User: The target is a Paracoccus protein containing an RNA polymerase sigma factor 70 region 4 type 2 domain. The site is a mostly helical surface near the start of its chain, mixing hydrophobic and charged side chains. The binder is a nanobody, numbered sequentially rather than by an antibody scheme.

Target sequence: MDQGGAKLQDDLGKVRTFARLICVDDESAAALLERALKEAIQLAEQGMVIDVAVRMLALMCSDPSLQAPKIVAFEPAARHGHDALVAGIRALPLPQRRALVLLDVLRLSPHDAMRVLNLDRRLLESRRDAARVMLRKMLGR

Starting nanobody: QVQLQESGGGLVQAGGSLRLSCAASGSRFNFLFMGWYRQAPGKQREFVAISARGVELYAGSVKGRFTISRDNAKNTVYLQMNSLEPEDTAVYYCNVWNLAYDYWGQGTQVTVSA

Predicted starting complex, target first:
């Protein structure tokens, strides 16, 4: 925590990006992020946290408030580049979306992503690969 | 469009106190995090304190001496800096962010003389 502002800012940025891409609306994303941060700080105060970013991501993935998204359709015609990519990611089924976001967007190591999702490597990579196929199809690639 | 204005920096002797303020102007936004970073000459920018809704986090070097607080109605974050040491000399930057954007202030100089 006392390494430098760059590491903390980078870690919180990763967690913010995850929440944004996993939740379909900003209110639920904000609420989830606040709960995860509060729990991570409480665990750190008890001496139980080594990697704040990985711990927060894991807490967010285990939170029972993650519900099916309200947006069920991807509409590609009005979007380009980054906006189309974000919309496509948010339309993925949640198991595949989590794997893709952790590995491809946040660039976590496979080891850390396995810890976050409590999955073995083969299932993690299978979900990420399926997400890539679905996303390419949505974006016409 | 959000503009950040820091104030409250200056020259103070060791053992003294300063209070920094950072006001966000523009449309009212609900920021998730508001915080302070600092950068001494020739060093990397380092974390000082961050306030999320309901939780505060401090760098180990300032814990117990600095207190962060926020006034959400005014979109303003404060840093009360007590028992200042020469090692606290730096440009202090306000940083605020929500899910889509993060913003940095211009910085305010804090100089602590022996």
């Amino acid at each position: 925590m006392d390494q430098g502002g760059a590491k903390l800012q980078d870690d919180l940025g990763k967690v913010r990006t995850f929440a944004r891409l996993i939740c379909v609306d900003d209110e639920s994303a904000a609420a989830l992020l606040e709960r995860a941060l509060k729990e991570a700080i409480q665990l750190a105060e008890q001496g139980m946290v080594i990697d704040v970013a990985v711990r927060m991501l894991a807490l967010m993935c285990s939170d029972p408030s993650l519900q099916a998204p309200k947006i069920v359709a991807f509409e590609p015609a009005a979007r380009h580049g980054h906006d189309a990519l974000v919309a496509g990611i948010r339309a993925l089924p949640l198991p595949q979306r989590r794997a893709l976001v952790l590995l491809d967007v946040l660039r976590l190591s496979p080891h850390d992503a396995m810890r976050v999702l409590n999955l073995d490597r083969r299932l993690l990579e299978s979900r990420r690969d399926a997400a890539r196929v679905m996303l390419r199809k949505m974006l016409g690639r | 469009q959000v503009q950040l204005q820091e104030s409250g920096g200056g020259l103070v002797q060791a053992g003294g106190s300063l209070r920094l303020s950072c006001a966000a102007s523009g449309s009212r936004f609900n920021f998730l995090f508001m915080g302070w970073y600092r950068q001494a000459p020739g060093k990397q920018r380092e974390f000082v304190a961050i306030s999320a809704r309901g939780v505060e986090l401090y760098a180990g070097s300032v814990k117990g001496r600095f207190t962060i607080s926020r006034d959400n109605a005014k979109n303003t974050v404060y840093l009360q800096m007590n028992s200042l040491e020469p090692e606290d000399t730096a440009v202090y930057y306000c940083n605020v962010w929500n899910l889509a954007y993060d913003y940095w202030g211009q910085g305010t100089q804090v100089t602590v003389s022996a």

Expert: All structures and outcomes here are computed, so each change in binding is a prediction rather than a measurement. The starting nanobody, our first reference, has no reliable placement on the target.

User: Could Trp97Met give the binder a tighter hold on the target?

Expert: Yes, a far tighter predicted hold. The binder now takes a defined position, with Met97 in CDR3 against the target's Leu12, Gly13 and Arg16. A slim, flexible side chain probably fits this helix face better than a bulky indole. This variant becomes the reference.

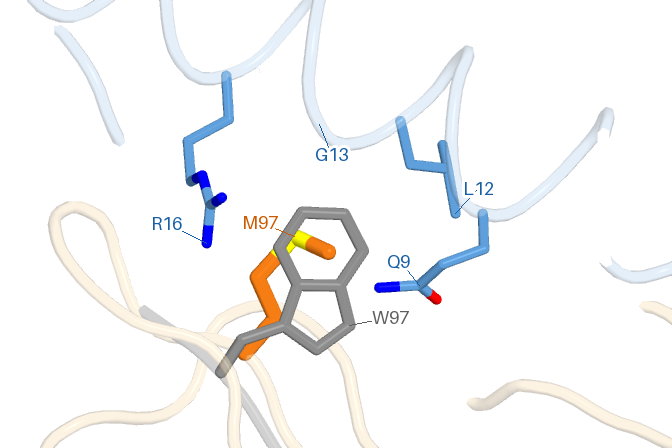
Trp97Met beside target Gln9, Leu12, Gly13 and Arg16, with the old side chain gray, the new one orange and target residues blue. Dashes in these pictures mark polar contacts in a single prediction; the description keeps to bonds found in a majority of the models.

User: Does Leu57Ser/Asn98Asp cost us anything in binding?

Expert: No, it gains predicted binding. In CDR2, Leu57 only grazes target Leu8 and Ile41, whereas Ser57 settles against Ile41. Position 98 keeps its backbone hydrogen bond to target Arg16. Binder Tyr58 gains a backbone bond with target Met1, while binder Tyr37 loses its packing on target Gln9. Neither mutation can take sole credit, and both carry forward.

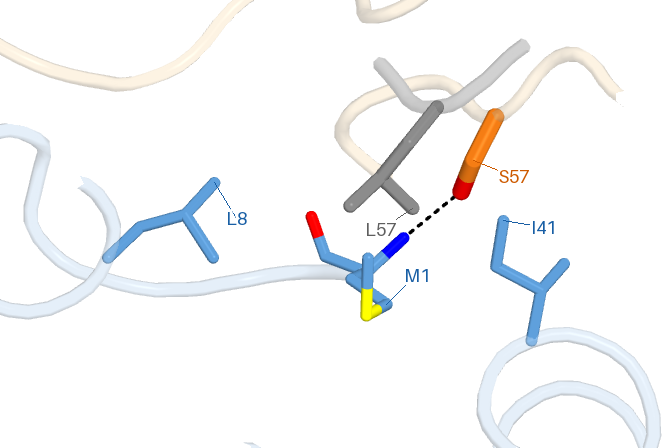
Leu57Ser with target Met1, Leu8 and Ile41.

User: Does binding get worse or better with Gly54His/Leu99Arg?

Expert: Far worse, the prediction says, and the binder cannot be placed reliably. In the reference, Gly54 skims target Lys38, while Leu99 rests against target Arg20 and Asp26. Arginine may be repelled by Arg20, or histidine may strain CDR2. The reference stays.

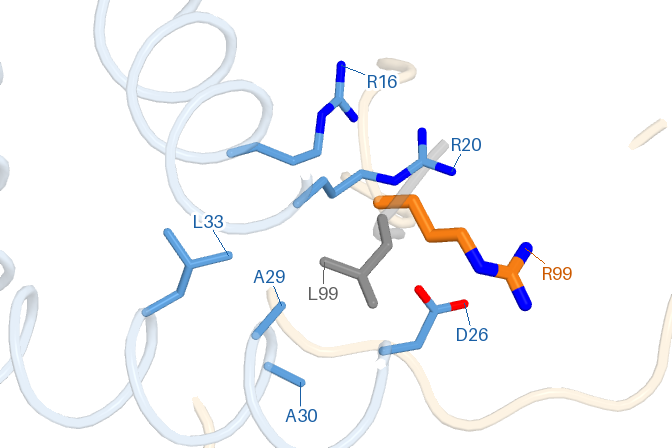
Leu99Arg laid onto the reference pose, near target Arg16, Arg20, Asp26 and Leu33.

User: Does Leu32Trp/Arg53His strengthen binding?

Expert: No, predicted binding gets much weaker. Leu32 in CDR1 nestles against target Ala30, Leu33 and Glu34; tryptophan instead meets Arg16 and Leu33. His53 still touches target Glu34 but largely lacks arginine's positive charge, and binder Tyr58 loses its bond to target Met1. Excess bulk or lost charge could be responsible, and neither mutation is kept.

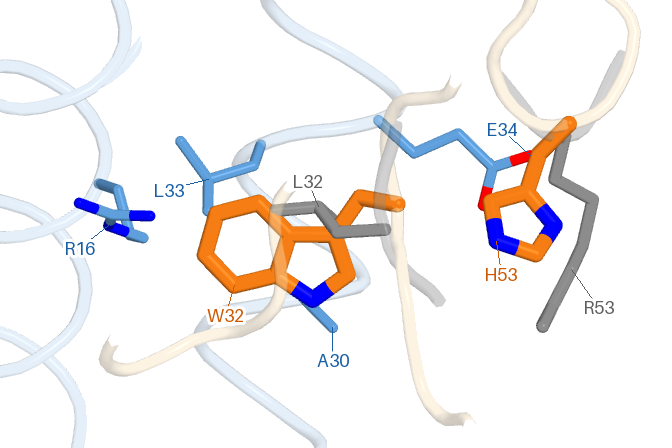
Leu32Trp/Arg53His with target Arg16, Ala30, Leu33 and Glu34.

User: With Arg53Pro/Tyr101Leu, is the complex more or less stable?

Expert: Far less stable as modelled, with no dependable pose. The reference has Arg53 against target Glu34 and a backbone hydrogen bond from Tyr101 to target Arg16. Proline removes a charge and may distort CDR2, while leucine might reshape CDR3. Both are dropped.

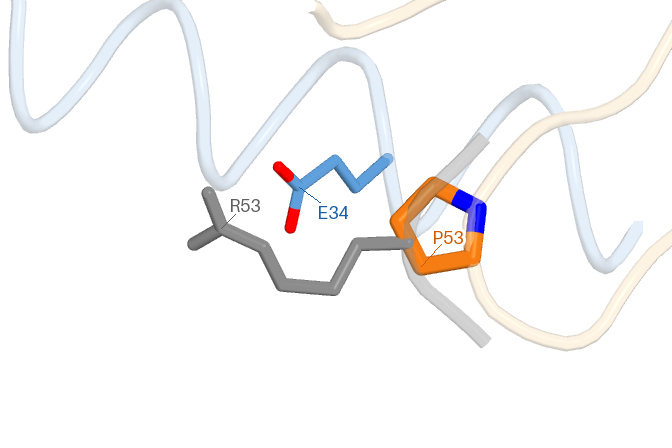
Arg53Pro with target Glu34.

User: What does Tyr58Leu do to affinity?

Expert: Nothing meaningful; predicted affinity holds steady. Tyr58 bonds backbone to backbone with target Met1, which Leu58 merely brushes, so that bond seems to matter little. The reference keeps tyrosine.

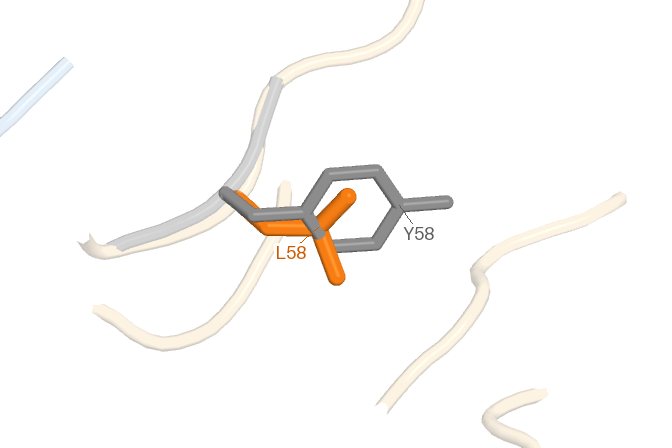
Tyr58Leu, with no target residue close enough to draw.

User: Could Leu32Arg tighten the hold?

Expert: No, the computed hold is far looser, and the binder's position becomes uncertain. Leucine's patch includes the nonpolar target residues Ala30 and Leu33, which probably accommodate a long, charged side chain poorly, even with Glu34 nearby. Leu32 stays.

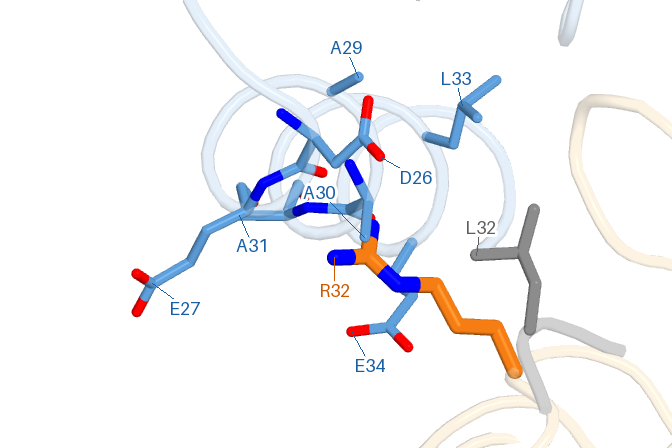
Leu32Arg laid onto the reference pose, near target Ala30, Leu33 and Glu34.

User: Does Ser57Ala cost any binding?

Expert: No cost; predicted binding holds. Both residues lie against target Ile41, suggesting that the hydroxyl is dispensable. The reference retains serine.

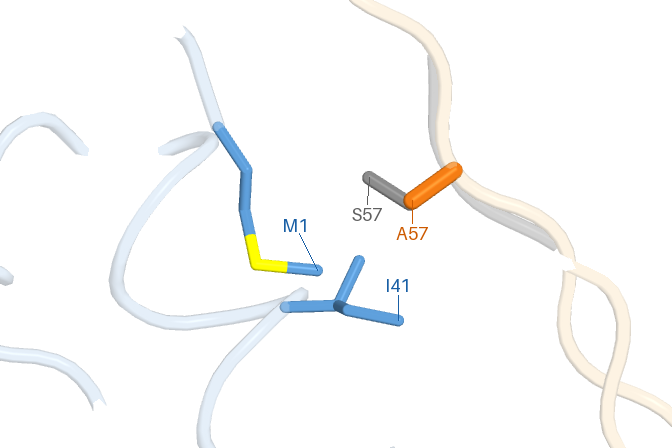
Ser57Ala with target Met1 and Ile41.

User: Is binding worse or better with Tyr58Phe?

Expert: Most likely neither, by the prediction. The backbone bond to target Met1 disappears and Phe58 makes no lasting contact, again suggesting a peripheral position. The reference is unchanged.

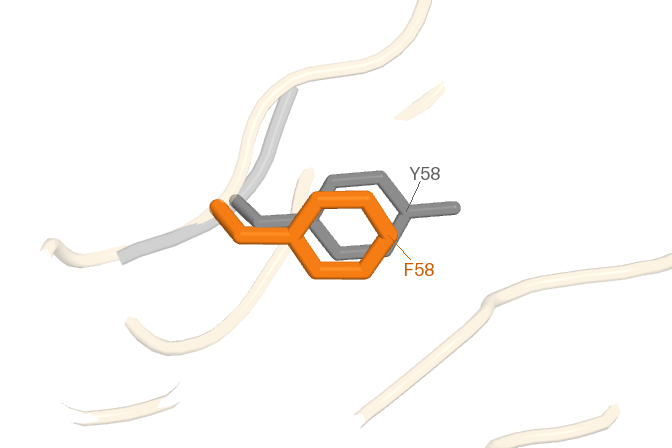
Tyr58Phe, with no target residue within drawing range.

User: Does Glu56Thr/Leu99Met strengthen binding?

Expert: Yes, it strengthens predicted binding. Met99 keeps leucine's backbone bond to target Arg20 and its packing against Arg20 and Asp26, and also reaches Ala29, Ala30 and Leu33. Position 56 only grazes target Ile41 either way. Methionine's longer reach into a nonpolar patch is the likelier explanation, though no variant isolates it. Both mutations join the reference.

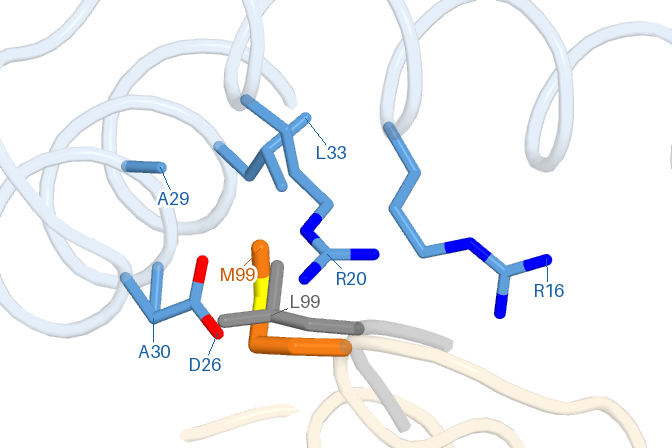
Leu99Met with target Arg16, Arg20, Asp26, Ala29, Ala30 and Leu33.

User: Does Leu32Glu/Ala100Ser make the complex more or less stable?

Expert: Less stable in the model. Glu32 gives up leucine's packing and scarcely reaches target Ala30, plausibly because a carboxylate suits neither the nonpolar patch nor neighbouring Glu34. Ser100 hydrogen-bonds to target Arg20, which alanine only skims, and binder Val55 and Met97 gain packing. However, binder Met99 loses its backbone bond to Arg20, and binder Arg53 loses the salt bridge it now makes with Glu34 in the reference. The pair is discarded.

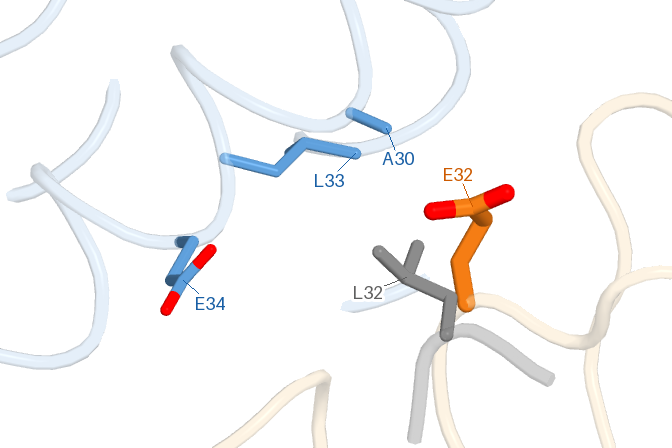
Leu32Glu with target Ala30, Leu33 and Glu34.

User: What does Ser57Ala/Asp98Asn do to affinity?

Expert: Computed affinity stays about level. Position 57 still meets target Ile41, and position 98 keeps its backbone bond to target Arg16, so its negative charge appears unnecessary. Added packing by binder Val55 and Met99 brings no clear benefit, and the reference stands.

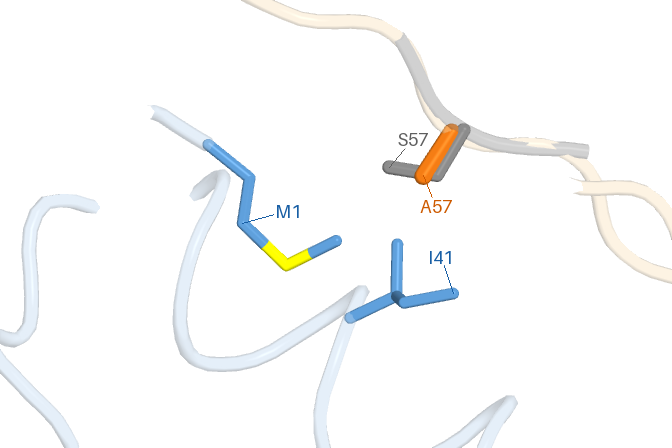
Ser57Ala beside target Met1 and Ile41.

User: Could Met99Glu/Asp102Asn give a tighter hold?

Expert: No, a far looser one is predicted, without a trustworthy pose. Glutamate puts a negative charge where Met99 lies against target Asp26 and the nonpolar patch. Binder Asp102 hydrogen-bonds to target Gln9 and forms a salt bridge with Arg16, a bridge neutral asparagine cannot make. Either change could hurt, and neither is kept.

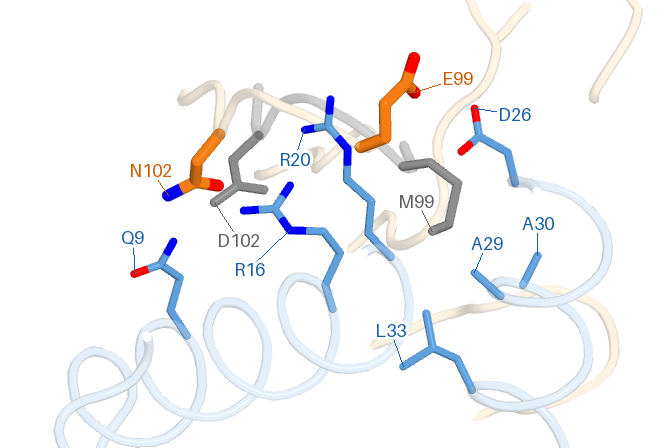
Met99Glu/Asp102Asn with target Gln9, Arg16, Arg20, Asp26 and Leu33.

User: Does Leu32Thr/Arg53Asp/Ser57Ala/Asp98Pro cost us binding?

Expert: Yes, much predicted binding is lost, along with any reliable placement. Threonine offers less nonpolar surface to target Ala30 and Leu33, aspartate reverses the charge facing target Glu34, and proline may bend the backbone that bonds to target Arg16. Ser57Ala is tolerated alone, so suspicion falls on the other three. The reference stays.

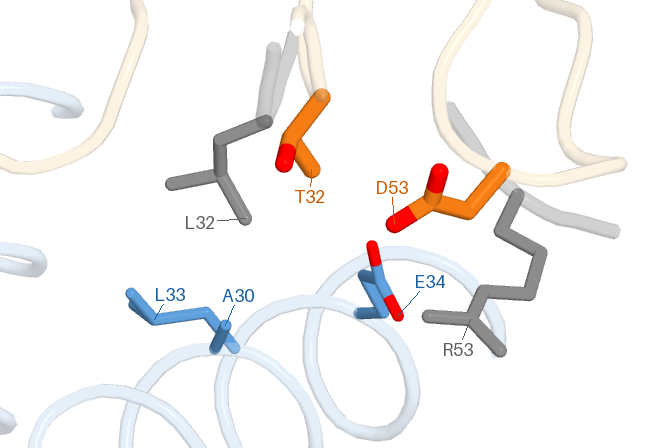
Leu32Thr/Arg53Asp laid onto the reference pose, near target Ala30, Leu33 and Glu34.

User: Does binding get worse or better with Asp102Trp?

Expert: Far worse, as computed. Tryptophan leans on target Gln9 but forfeits both the hydrogen bond to it and the salt bridge to target Arg16. New packing of binder Met99 against Arg16 does not compensate. The polar links probably matter, although bulk may also interfere. Asp102 stays.

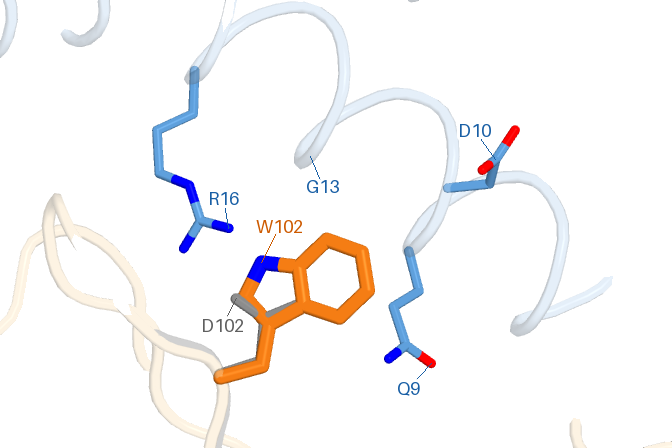
Asp102Trp with target Gln9, Asp10, Gly13 and Arg16.

User: Does Ala52Leu/Gly54Ser/Ala59Gly/Ala100Tyr strengthen binding?

Expert: Yes, modelled binding is stronger. The old residues make only glancing contacts. Leu52 now fits against target Leu33, Glu34 and Leu37, Ser54 hydrogen-bonds to Glu34 through backbone and side chain, and Tyr100 lies against target Arg20. Gly59 has no steady contact. Binder Arg53 adds a salt bridge to target Glu27, while binder Leu32, Phe33 and Phe47 each give up a packing partner. Filling unused space plausibly helps, but the credit cannot be divided. All four enter the reference.

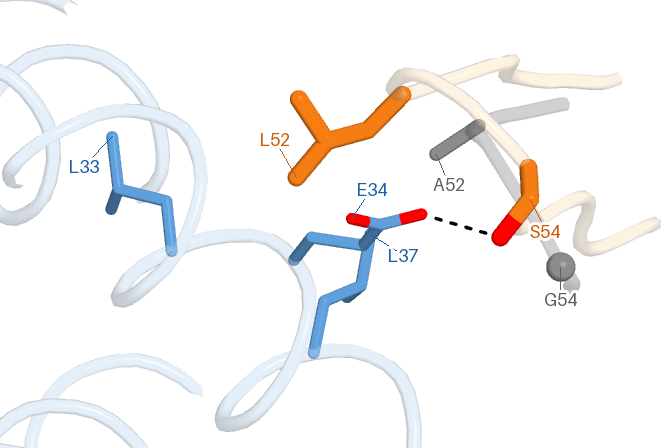
Ala52Leu/Gly54Ser with target Leu33, Glu34 and Leu37.

User: With Phe33Tyr/Arg53Glu/Tyr58Asn/Asp98Glu, is the complex more or less stable?

Expert: It is predicted to be far less stable. Glu53 has no lasting contact, losing arginine's salt bridges to target Glu27 and Glu34, and nearby binder Leu52 and Val55 lose some packing. Tyr33 stays on target Leu12 and adds a hydrogen bond to Gln9, Glu98 keeps the backbone bond to target Arg16, and position 58 remains marginal. Charge repulsion at 53 is the likeliest cause, though it is not isolated. None of these is kept.

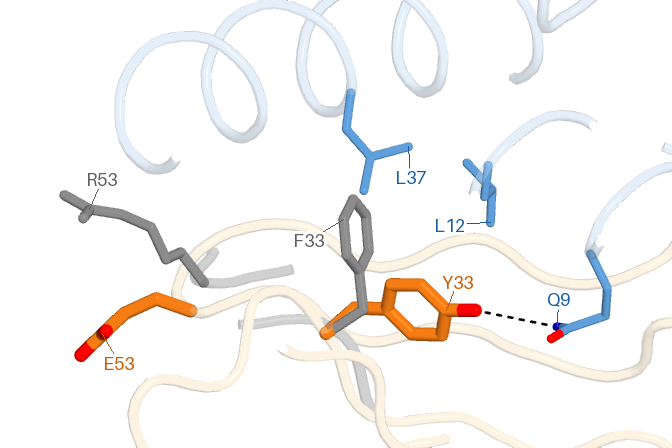
Arg53Glu/Phe33Tyr with target Gln9, Leu12 and Leu37, the old binder laid onto the new pose.

User: Which design is best overall, and what does this target want from a binder?

Expert: The best carries Ala52Leu/Gly54Ser/Glu56Thr/Leu57Ser/Ala59Gly/Trp97Met/Asn98Asp/Leu99Met/Ala100Tyr. It has a confidently modelled interface and far better predicted binding than the start.

Its sequence: QVQLQESGGGLVQAGGSLRLSCAASGSRFNFLFMGWYRQAPGKQREFVAISLRSVTSYGGSVKGRFTISRDNAKNTVYLQMNSLEPEDTAVYYCNVMDMYYDYWGQGTQVTVSA

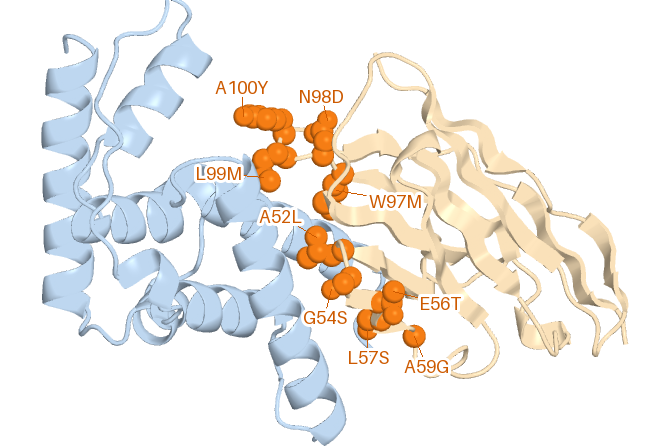
The whole final complex, target pale blue and binder pale orange, with side chains that differ from the start as orange spheres.

The predictions favor a nonpolar centre of moderately sized side chains: binder Met97 against target Leu12 and Gly13, and binder Leu32, Leu52 and Met99 along the target helix bearing Ala30, Leu33 and Leu37.

Around it they favor complementary charges, with binder Arg53 facing target Glu27 and Glu34, and binder Asp102 engaging target Arg16 and Gln9. Serine at 54 and tyrosine at 100 add contacts, though only as part of a combined variant. Binder position 57 accepts serine or alanine, 58 accepts tyrosine, leucine or phenylalanine, and 98 accepts aspartate or asparagine.

They most clearly disfavor tryptophan at 97 or 102 and arginine at 32. Combined variants also caution against other replacements for Leu32, removing or reversing the charge at 53, and placing either charge at 99.